# Shaping a minibinder for the loops of a pentapeptide repeat protein

How does a helix grip a patch of loops? This site mixes greasy leucines and a phenylalanine with charges of both signs and exposed backbone. A partner has to cover the oily parts while repaying the polar groups for the water they lose.

The target is a pentapeptide repeat-containing protein from an unclassified Thermococcus, possibly just one domain of it.

Target sequence: MRCTYEYRHSLKECPREAIEGLPYCLFHLPDGGKDFSGGENLSGEDLEEAYLSEANLNNANLSEANLRHADLSDSNLDGGADLSWAILMGADLSGASARKTDFTRANLEEADLSGLR

Starting binder: NAALDALKEILREEAEEIDDADDFMTAYNQQLISAVQDGDLPSSSSVQEFFSAYREARERVLEREERRRRQ

Modelled complex:
């Protein structure tokens, strides 16, 4: 079954498979604490409005990812996580940890950076 | 706020020197991020004020780019 997430800021549909027995894919399920600490390659992925609150994104490759309006609050982006060229417009980065994180050429307009460490 | 004033001055100076609006768009990310992490920007309204100044500066770069293309 395809993810049925209804975007708040876009008219598109999510192309991902829903998690078995649930209406949404991994990225649109509203579960905190998702673990991507294996150096996950999410480069170029469409993660618009993804729920990544409290996610472990240590050393993750998010270069060129579309993270518009994503919830990254209280997430861990340490360990040299790569957000170069990412679209973070309107993203919630409040309380996130971003030590040595690469924001080169990322679009941070309207992002919430309060409490970023 | 001294950190906000310094960031705005950097925006103003770089807007005069950078000819490509895409290059200008993100030139200051590390400085902005560092200022927030160090606690030098005391409120979310300071970050919003930075982005207001950034948009104004970027518009000037875009206008210069457009004039160049028309010539």
């Amino acid at each position: 079954m395809r993810c049925t997430y209804e975007y708040r800021h876009s008219l598109k549909e999510c192309p991902r498979e829903a998690i078995e027995g649930l209406p949404y894919c991994l990225f649109h399920l509203p579960d905190g604490g998702k673990d991507f600490s294996g150096g996950e390659n999410l480069s170029g992925e469409d993660l618009e409005e993804a729920y990544l609150s409290e996610a472990n994104l240590n050393n993750a490759n998010l270069s060129e990812a579309n993270l518009r309006h994503a919830d990254l609050s209280d997430s861990n982006l340490d360990g040299g996580a790569d957000l170069s060229w990412a679209i973070l417009m309107g993203a919630d980065l409040s309380g996130a940890s971003a030590r040595k994180t690469d924001f080169t050429r990322a679009n941070l307009e309207e992002a919430d950076l309060s409490g970023l460490r | 706020n001294a950190a906000l004033d310094a960031l705005k001055e950097i925006l103003r100076e770089e807007a005069e020197e950078i000819d490509d609006a895409d290059d200008f768009m993100t030139a200051y990310n590390q400085q902005l991020i560092s200022a927030v992490q160090d606690g030098d920007l005391p409120s979310s309204s300071s970050v919003q004020e930075f982005f207001s100044a950034y948009r104004e500066a970027r518009e000037r770069v875009l206008e210069r780019e457009e004039r160049r293309r028309r010539q």

Nothing here is measured: the structures are predictions, and every statement about binding is inferred from them.

The binder has 71 residues, so any higher number belongs to the target. At the start, its second helix runs from the target's Arg105, across Phe103, Leu108 and Leu113, to Arg117, while its third helix meets Leu108 and Glu109. We compare each variant with the reference, the best design up to that point.

## The middle of the interface and Arg105

We begin with Q30T/F51L. The binder's Gln30, in helix 2, only grazes Thr101, Phe103 and Thr104, while Phe51, in helix 3, rests on Leu108 and Glu109. Predicted affinity rises sharply, and this becomes the reference. Thr30 makes no lasting contact and Leu51 keeps only Glu109, but the binder's Asp22 and Met25 now lie against Arg105, and Thr26 against Thr104. Smaller side chains may let helix 2 settle closer, though we cannot divide the credit between the swaps.

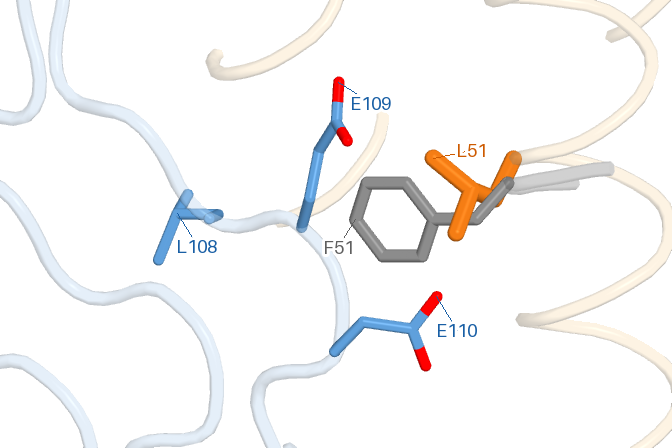
F51L beside the target's Leu108, Glu109 and Glu110, with the old side chain in gray, the new one in orange and target residues in blue. In every panel, a dashed line is a polar contact in that particular model; a bond that most other predictions lack is treated as absent in the text.

Next comes N29L/Q48N. Asn29, in helix 2, hydrogen-bonds to the target's backbone at Phe103 and Ala106 and touches Leu108; Gln48, in helix 3, brushes Glu110. The variant ranks far worse, with no reliable placement on the target. Leucine is close to asparagine in size but its side chain cannot hydrogen-bond, so those lost backbone bonds are the likelier cause.

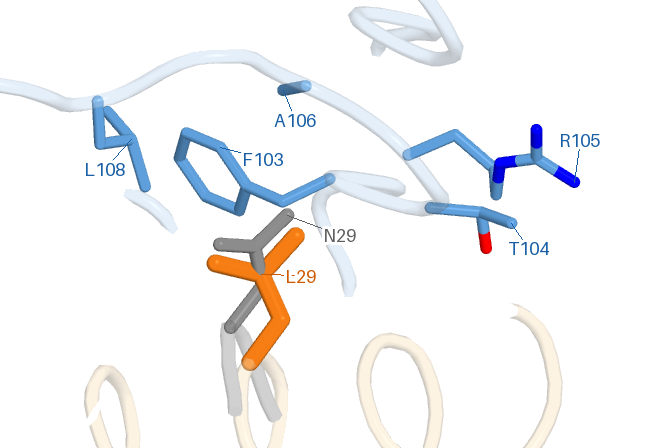
N29L with the target's Phe103, Thr104, Arg105, Ala106 and Leu108.

D22I/D23Q changes the start of helix 2, where Asp22 leans on the target's Arg105 and Asp23 forms a salt bridge with it. This is a much poorer predicted binder, and its position is uncertain. Removing two negative charges beside an arginine plausibly costs the helix an anchor.

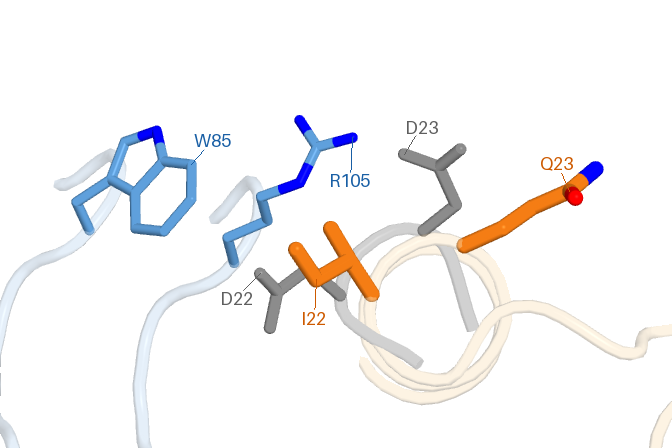
D22I/D23Q near the target's Trp85 and Arg105.

D22E/N29Y lengthens the acid resting on Arg105 and puts a ring in place of the amide that bonds to Phe103 and Ala106. Predicted affinity falls steeply, and again no dependable complex emerges. Tyrosine probably cannot fit where asparagine reaches the backbone, although Glu22 may share the blame.

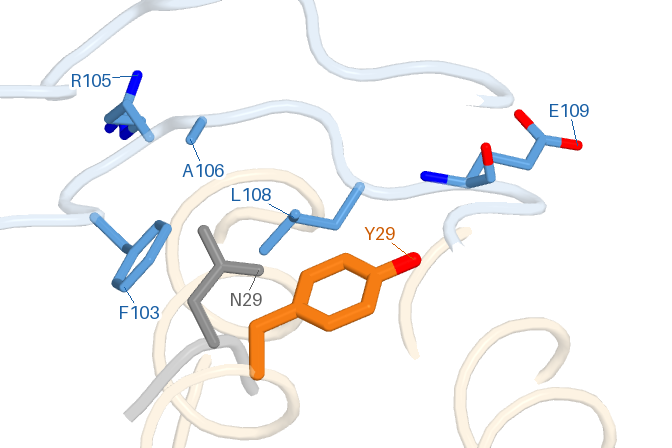
N29Y with the target's Phe103, Arg105, Ala106, Leu108 and Glu109.

## Leu113 and the target's C-terminal end

In N1Q/V36I, the binder's Asn1 has no regular contact with the target, and Val36, in helix 2, sits on Leu113. The modelled interaction gets weaker. Gln1 stays clear and Ile36 still meets Leu113. The binder's Asp20 gains a salt bridge to Arg105, but Ile33 loses Leu108. Perhaps the extra carbon nudges the helix off its seat.

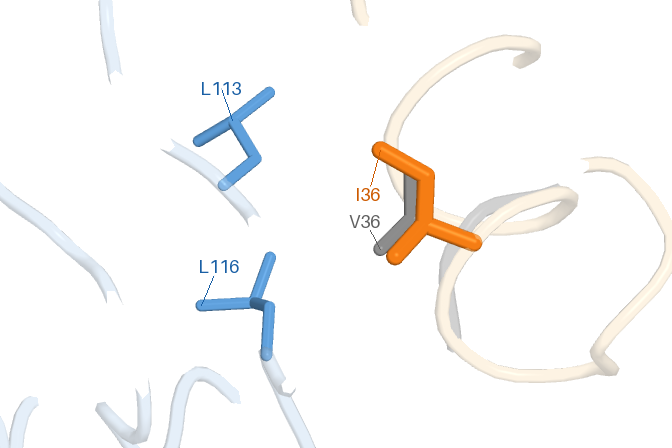
V36I beside the target's Leu113 and Leu116.

D22E/Q37V alters both ends of helix 2. Asp22 lies on Arg105; Gln37 hydrogen-bonds to the backbone of Ala98 and Arg117 and rests against the latter. The pair ranks far worse. Glu22 actually adds contacts, reaching Trp85 and bridging to Arg105, while Asp20 also pairs with Arg105 and Met25 reaches Ala106. But Val37 merely skims Leu116 and Arg117, and the binder's Leu32 loses Leu108. The missing backbone bonds seem to outweigh the gains.

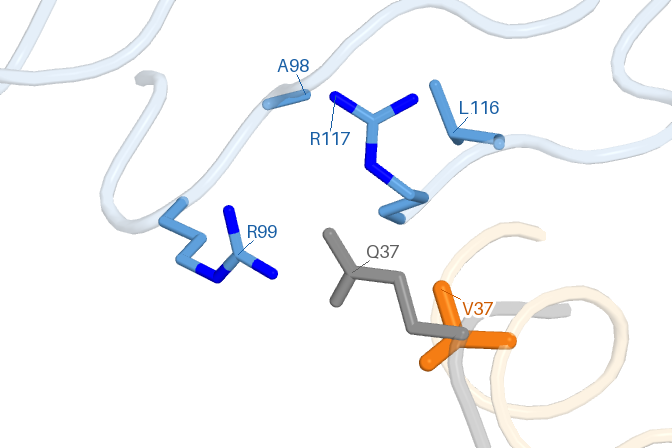
Q37V with the target's Ala98, Arg99, Leu116 and Arg117.

Now take Q37K/V47Q, which replaces that same backbone-bonding glutamine along with Val47, a helix 3 residue with no persistent target contact. This is a better predicted binder and our new reference. Lys37 keeps both backbone bonds and lies along Leu116 as well as Arg117. Gln47 touches Leu113 and hydrogen-bonds to its backbone. Both side chains offer a carbon stem with a hydrogen-bond donor at the tip, which suits leucines beside exposed backbone; either or both may be responsible.

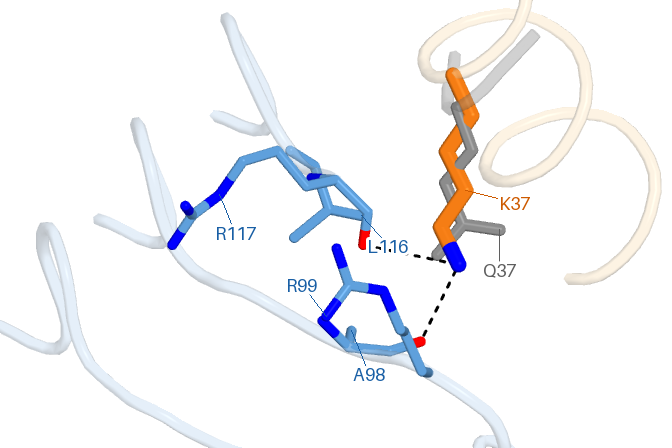
Q37K with the target's Ala98, Arg99, Leu116 and Arg117.

L32Y/S43E changes Leu32, which covers Leu108 and Leu113 from helix 2, and Ser43, a loop residue just within reach of Ser114. Predicted affinity falls a long way. Tyr32 keeps Leu113 and bonds to the backbone of Ala111, but gives up Leu108. Glu43 has no stable contact, and Gln47 trades its bond to Leu113's backbone for one to Ser114. The bulky ring may disturb the leucine cluster, or the loop may suffer without its serine.

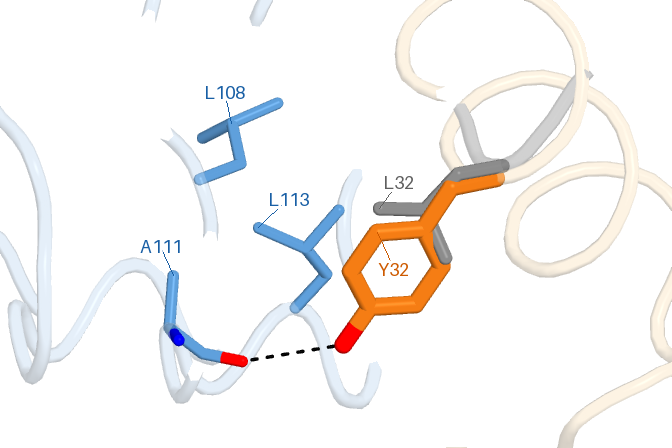
L32Y among the target's Leu108, Ala111 and Leu113.

With V36I/Q48R we revisit the valine on Leu113 and replace Gln48, which in this reference hydrogen-bonds to Glu110. The variant ranks worse. Ile36 stays on Leu113, Arg48 finds no steady partner despite the nearby acid, and Gln47 loses its backbone bond. Isoleucine has now appeared in two poorer predicted binders, suggesting limited room here, though it is never tested alone.

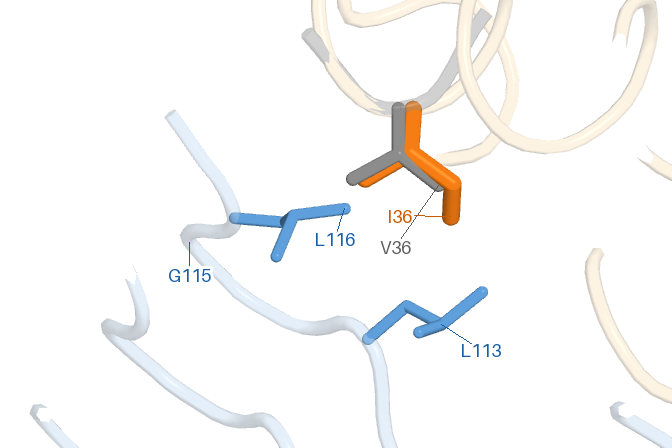
V36I with the target's Leu113, Gly115 and Leu116.

## The charged edges

D20N/K37R neutralizes Asp20, a loop residue now salt-bridged to Arg105, and exchanges the lysine that spans Ala98, Leu116 and Arg117. Predicted affinity is about unchanged, so the reference stays. Asn20 hardly reaches Arg105; Arg37 keeps both backbone bonds but lets go of Leu116. Unless the swaps offset each other, this salt bridge is dispensable and arginine can stand in for lysine.

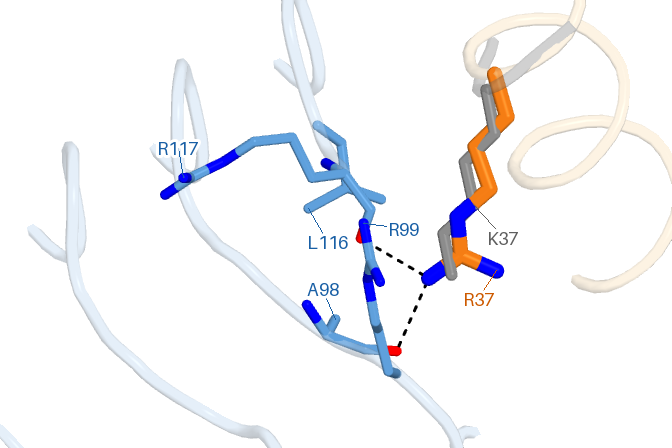
K37R with the target's Ala98, Arg99, Leu116 and Arg117.

D23E/R55Q involves two sets of salt bridges: Asp23 to the target's Arg105, and Arg55, in helix 3, to Glu109 and Glu110. The modelled interaction gets much weaker. Glu23 keeps its charge yet loses contact, Gln55 only brushes Glu109, and Lys37 drops its bond to Arg117's backbone. Charge pairing apparently needs suitable geometry as well as sign, but with both sets gone we cannot tell which matters more.

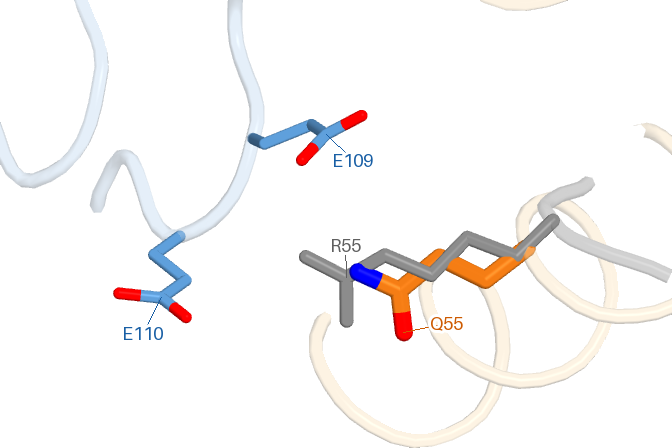
R55Q beside the target's Glu109 and Glu110.

## The hydrophobic patch and its rim

Consider E17R/I33V. Glu17, in helix 1, makes no sustained target contact, while Ile33, in helix 2, sits on Phe103 and Leu116. Predicted affinity rises, and both swaps enter the reference. Arg17 stays off the target, Val33 keeps both partners, and Gln47 adds a hydrogen bond to Ser114. A smaller side chain may allow a closer fit, or the charge reversal may act indirectly; the contacts do not settle it.

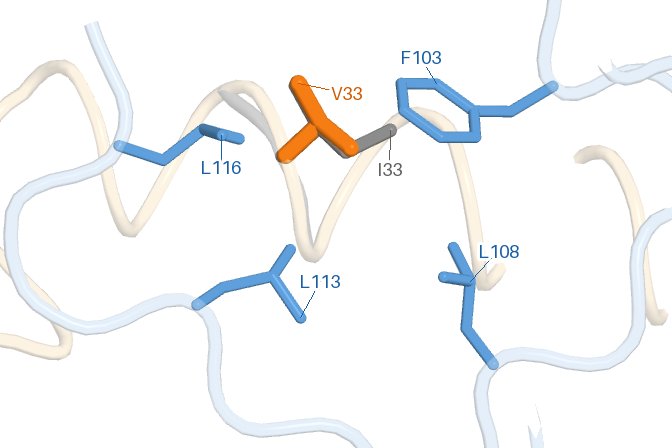
I33V among the target's Phe103, Leu108, Leu113 and Leu116.

V33A/L51M trims that valine further and replaces Leu51, which now rests on Glu109 and Glu110. It ranks far worse, and the prediction finds no convincing arrangement. Alanine may be too small to cover Phe103 and Leu116, and flexible methionine may support helix 3 less well than leucine.

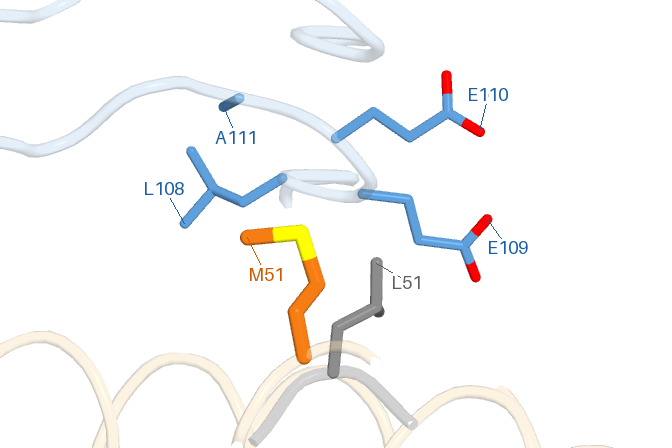
L51M with the target's Leu108, Glu109, Glu110 and Ala111.

L32Q/K37V replaces the leucine on Leu108 and Leu113, together with the lysine that bonds to Ala98's backbone and lies along Leu116 and Arg117. The result is a far poorer predicted binder with no trustworthy pose. Glutamine brings a polar group into a greasy patch, and valine again offers no side-chain donor; either could be enough.

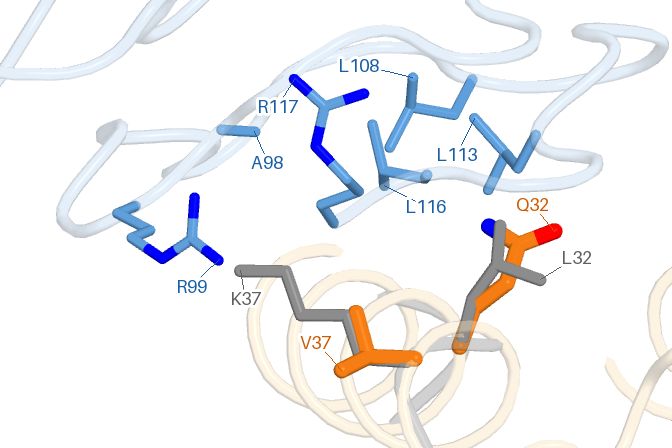
L32Q/K37V with the target's Ala98, Arg99, Leu108, Leu113, Leu116 and Arg117.

## Around Ser114 and its neighbors

K37R/S43P exchanges the same lysine and puts proline in place of the loop serine that grazes Ser114. Predicted affinity falls heavily. Arg37 bonds to the backbone of Ala98 and Arg117 but leaves Leu116. Pro43 still grazes Ser114, while Gln47 loses its bond to that residue. Since arginine seemed tolerable earlier, suspicion falls on proline, which may constrain the loop leading into helix 3.

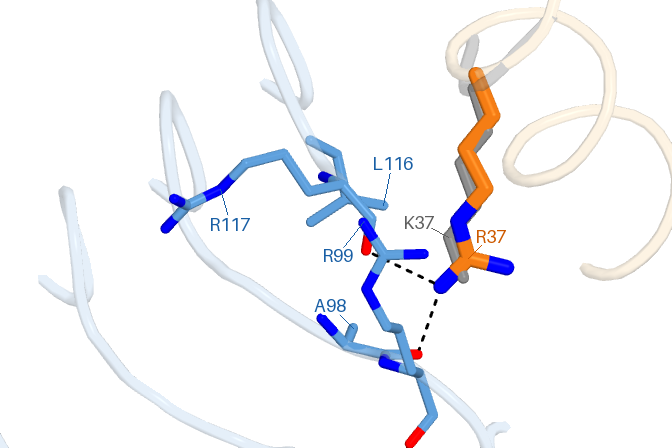
K37R beside the target's Ala98, Arg99, Leu116 and Arg117.

S43P/R55N combines that loop swap near Ser114 with a change to the arginine bridging Glu109 and Glu110. The modelled interaction gets far weaker, and the binder's placement becomes doubtful. Short, neutral asparagine cannot form those salt bridges, and proline may add to the cost.

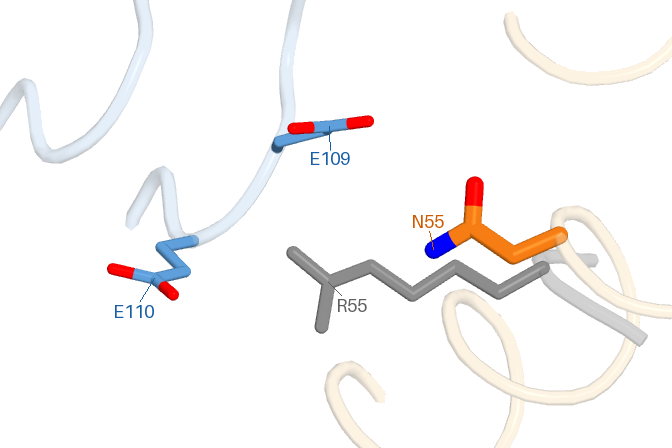
R55N beside the target's Glu109 and Glu110.

In K37Y/Q47L, we replace the lysine at Ala98, Leu116 and Arg117, and the glutamine that touches Leu113 and bonds to its backbone and to Ser114. The variant ranks far worse, without a credible docked structure. Leucine cannot make glutamine's hydrogen bonds, and a rigid tyrosine probably cannot follow lysine's path to the backbone.

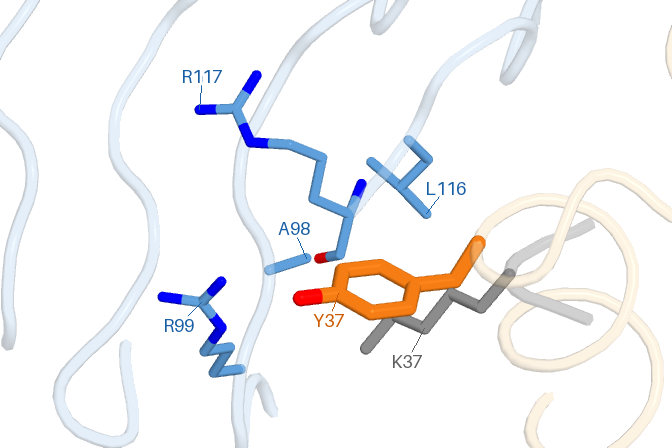
K37Y, laid onto the earlier design's pose, with the target's Ala98, Arg99, Leu116 and Arg117.

## What this target wants

The best design carries E17R/Q30T/I33V/Q37K/V47Q/F51L. It is a far better predicted binder than the start, with a confidently modelled interface.

Final binder: NAALDALKEILREEAERIDDADDFMTAYNTQLVSAVKDGDLPSSSSQQEFLSAYREARERVLEREERRRRQ

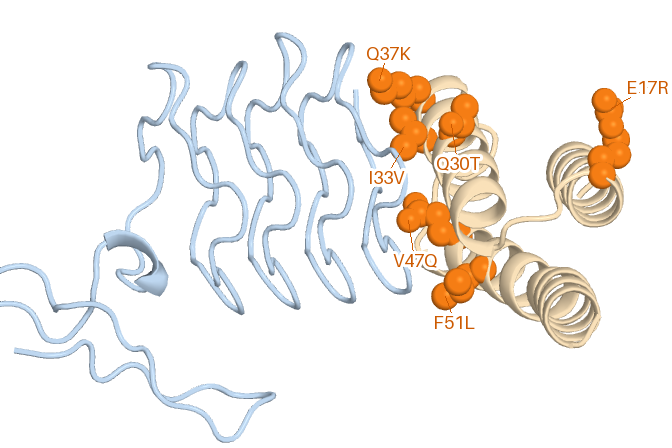
The whole final complex, with the target in pale blue, the binder in pale orange and side chains that differ from the start as orange spheres.

Because the swaps come in pairs, each preference is an inference. The predictions favor a center of modest aliphatic side chains, with the binder's Leu32, Val33 and Val36 covering the target's Phe103, Leu108, Leu113 and Leu116. Around it they favor donors that reach the target's backbone: compact Asn29 for Phe103 and Ala106, long Lys37 (or perhaps arginine) for Ala98, and Gln47 for Leu113.

At the edges they favor complementary charge. Asp22 and Asp23 face Arg105, with Met25 and Thr26 alongside and Asp20 apparently optional. Arg55 pairs with Glu109 and Glu110, supported by Leu51.

They disfavor leucine or tyrosine at binder position 29, tyrosine or glutamine at 32, alanine at 33, isoleucine at 36, and valine or tyrosine at 37. They also argue against replacing Ser43 with proline or glutamate, putting leucine at 47, or disturbing Asp22, Asp23 and Arg55.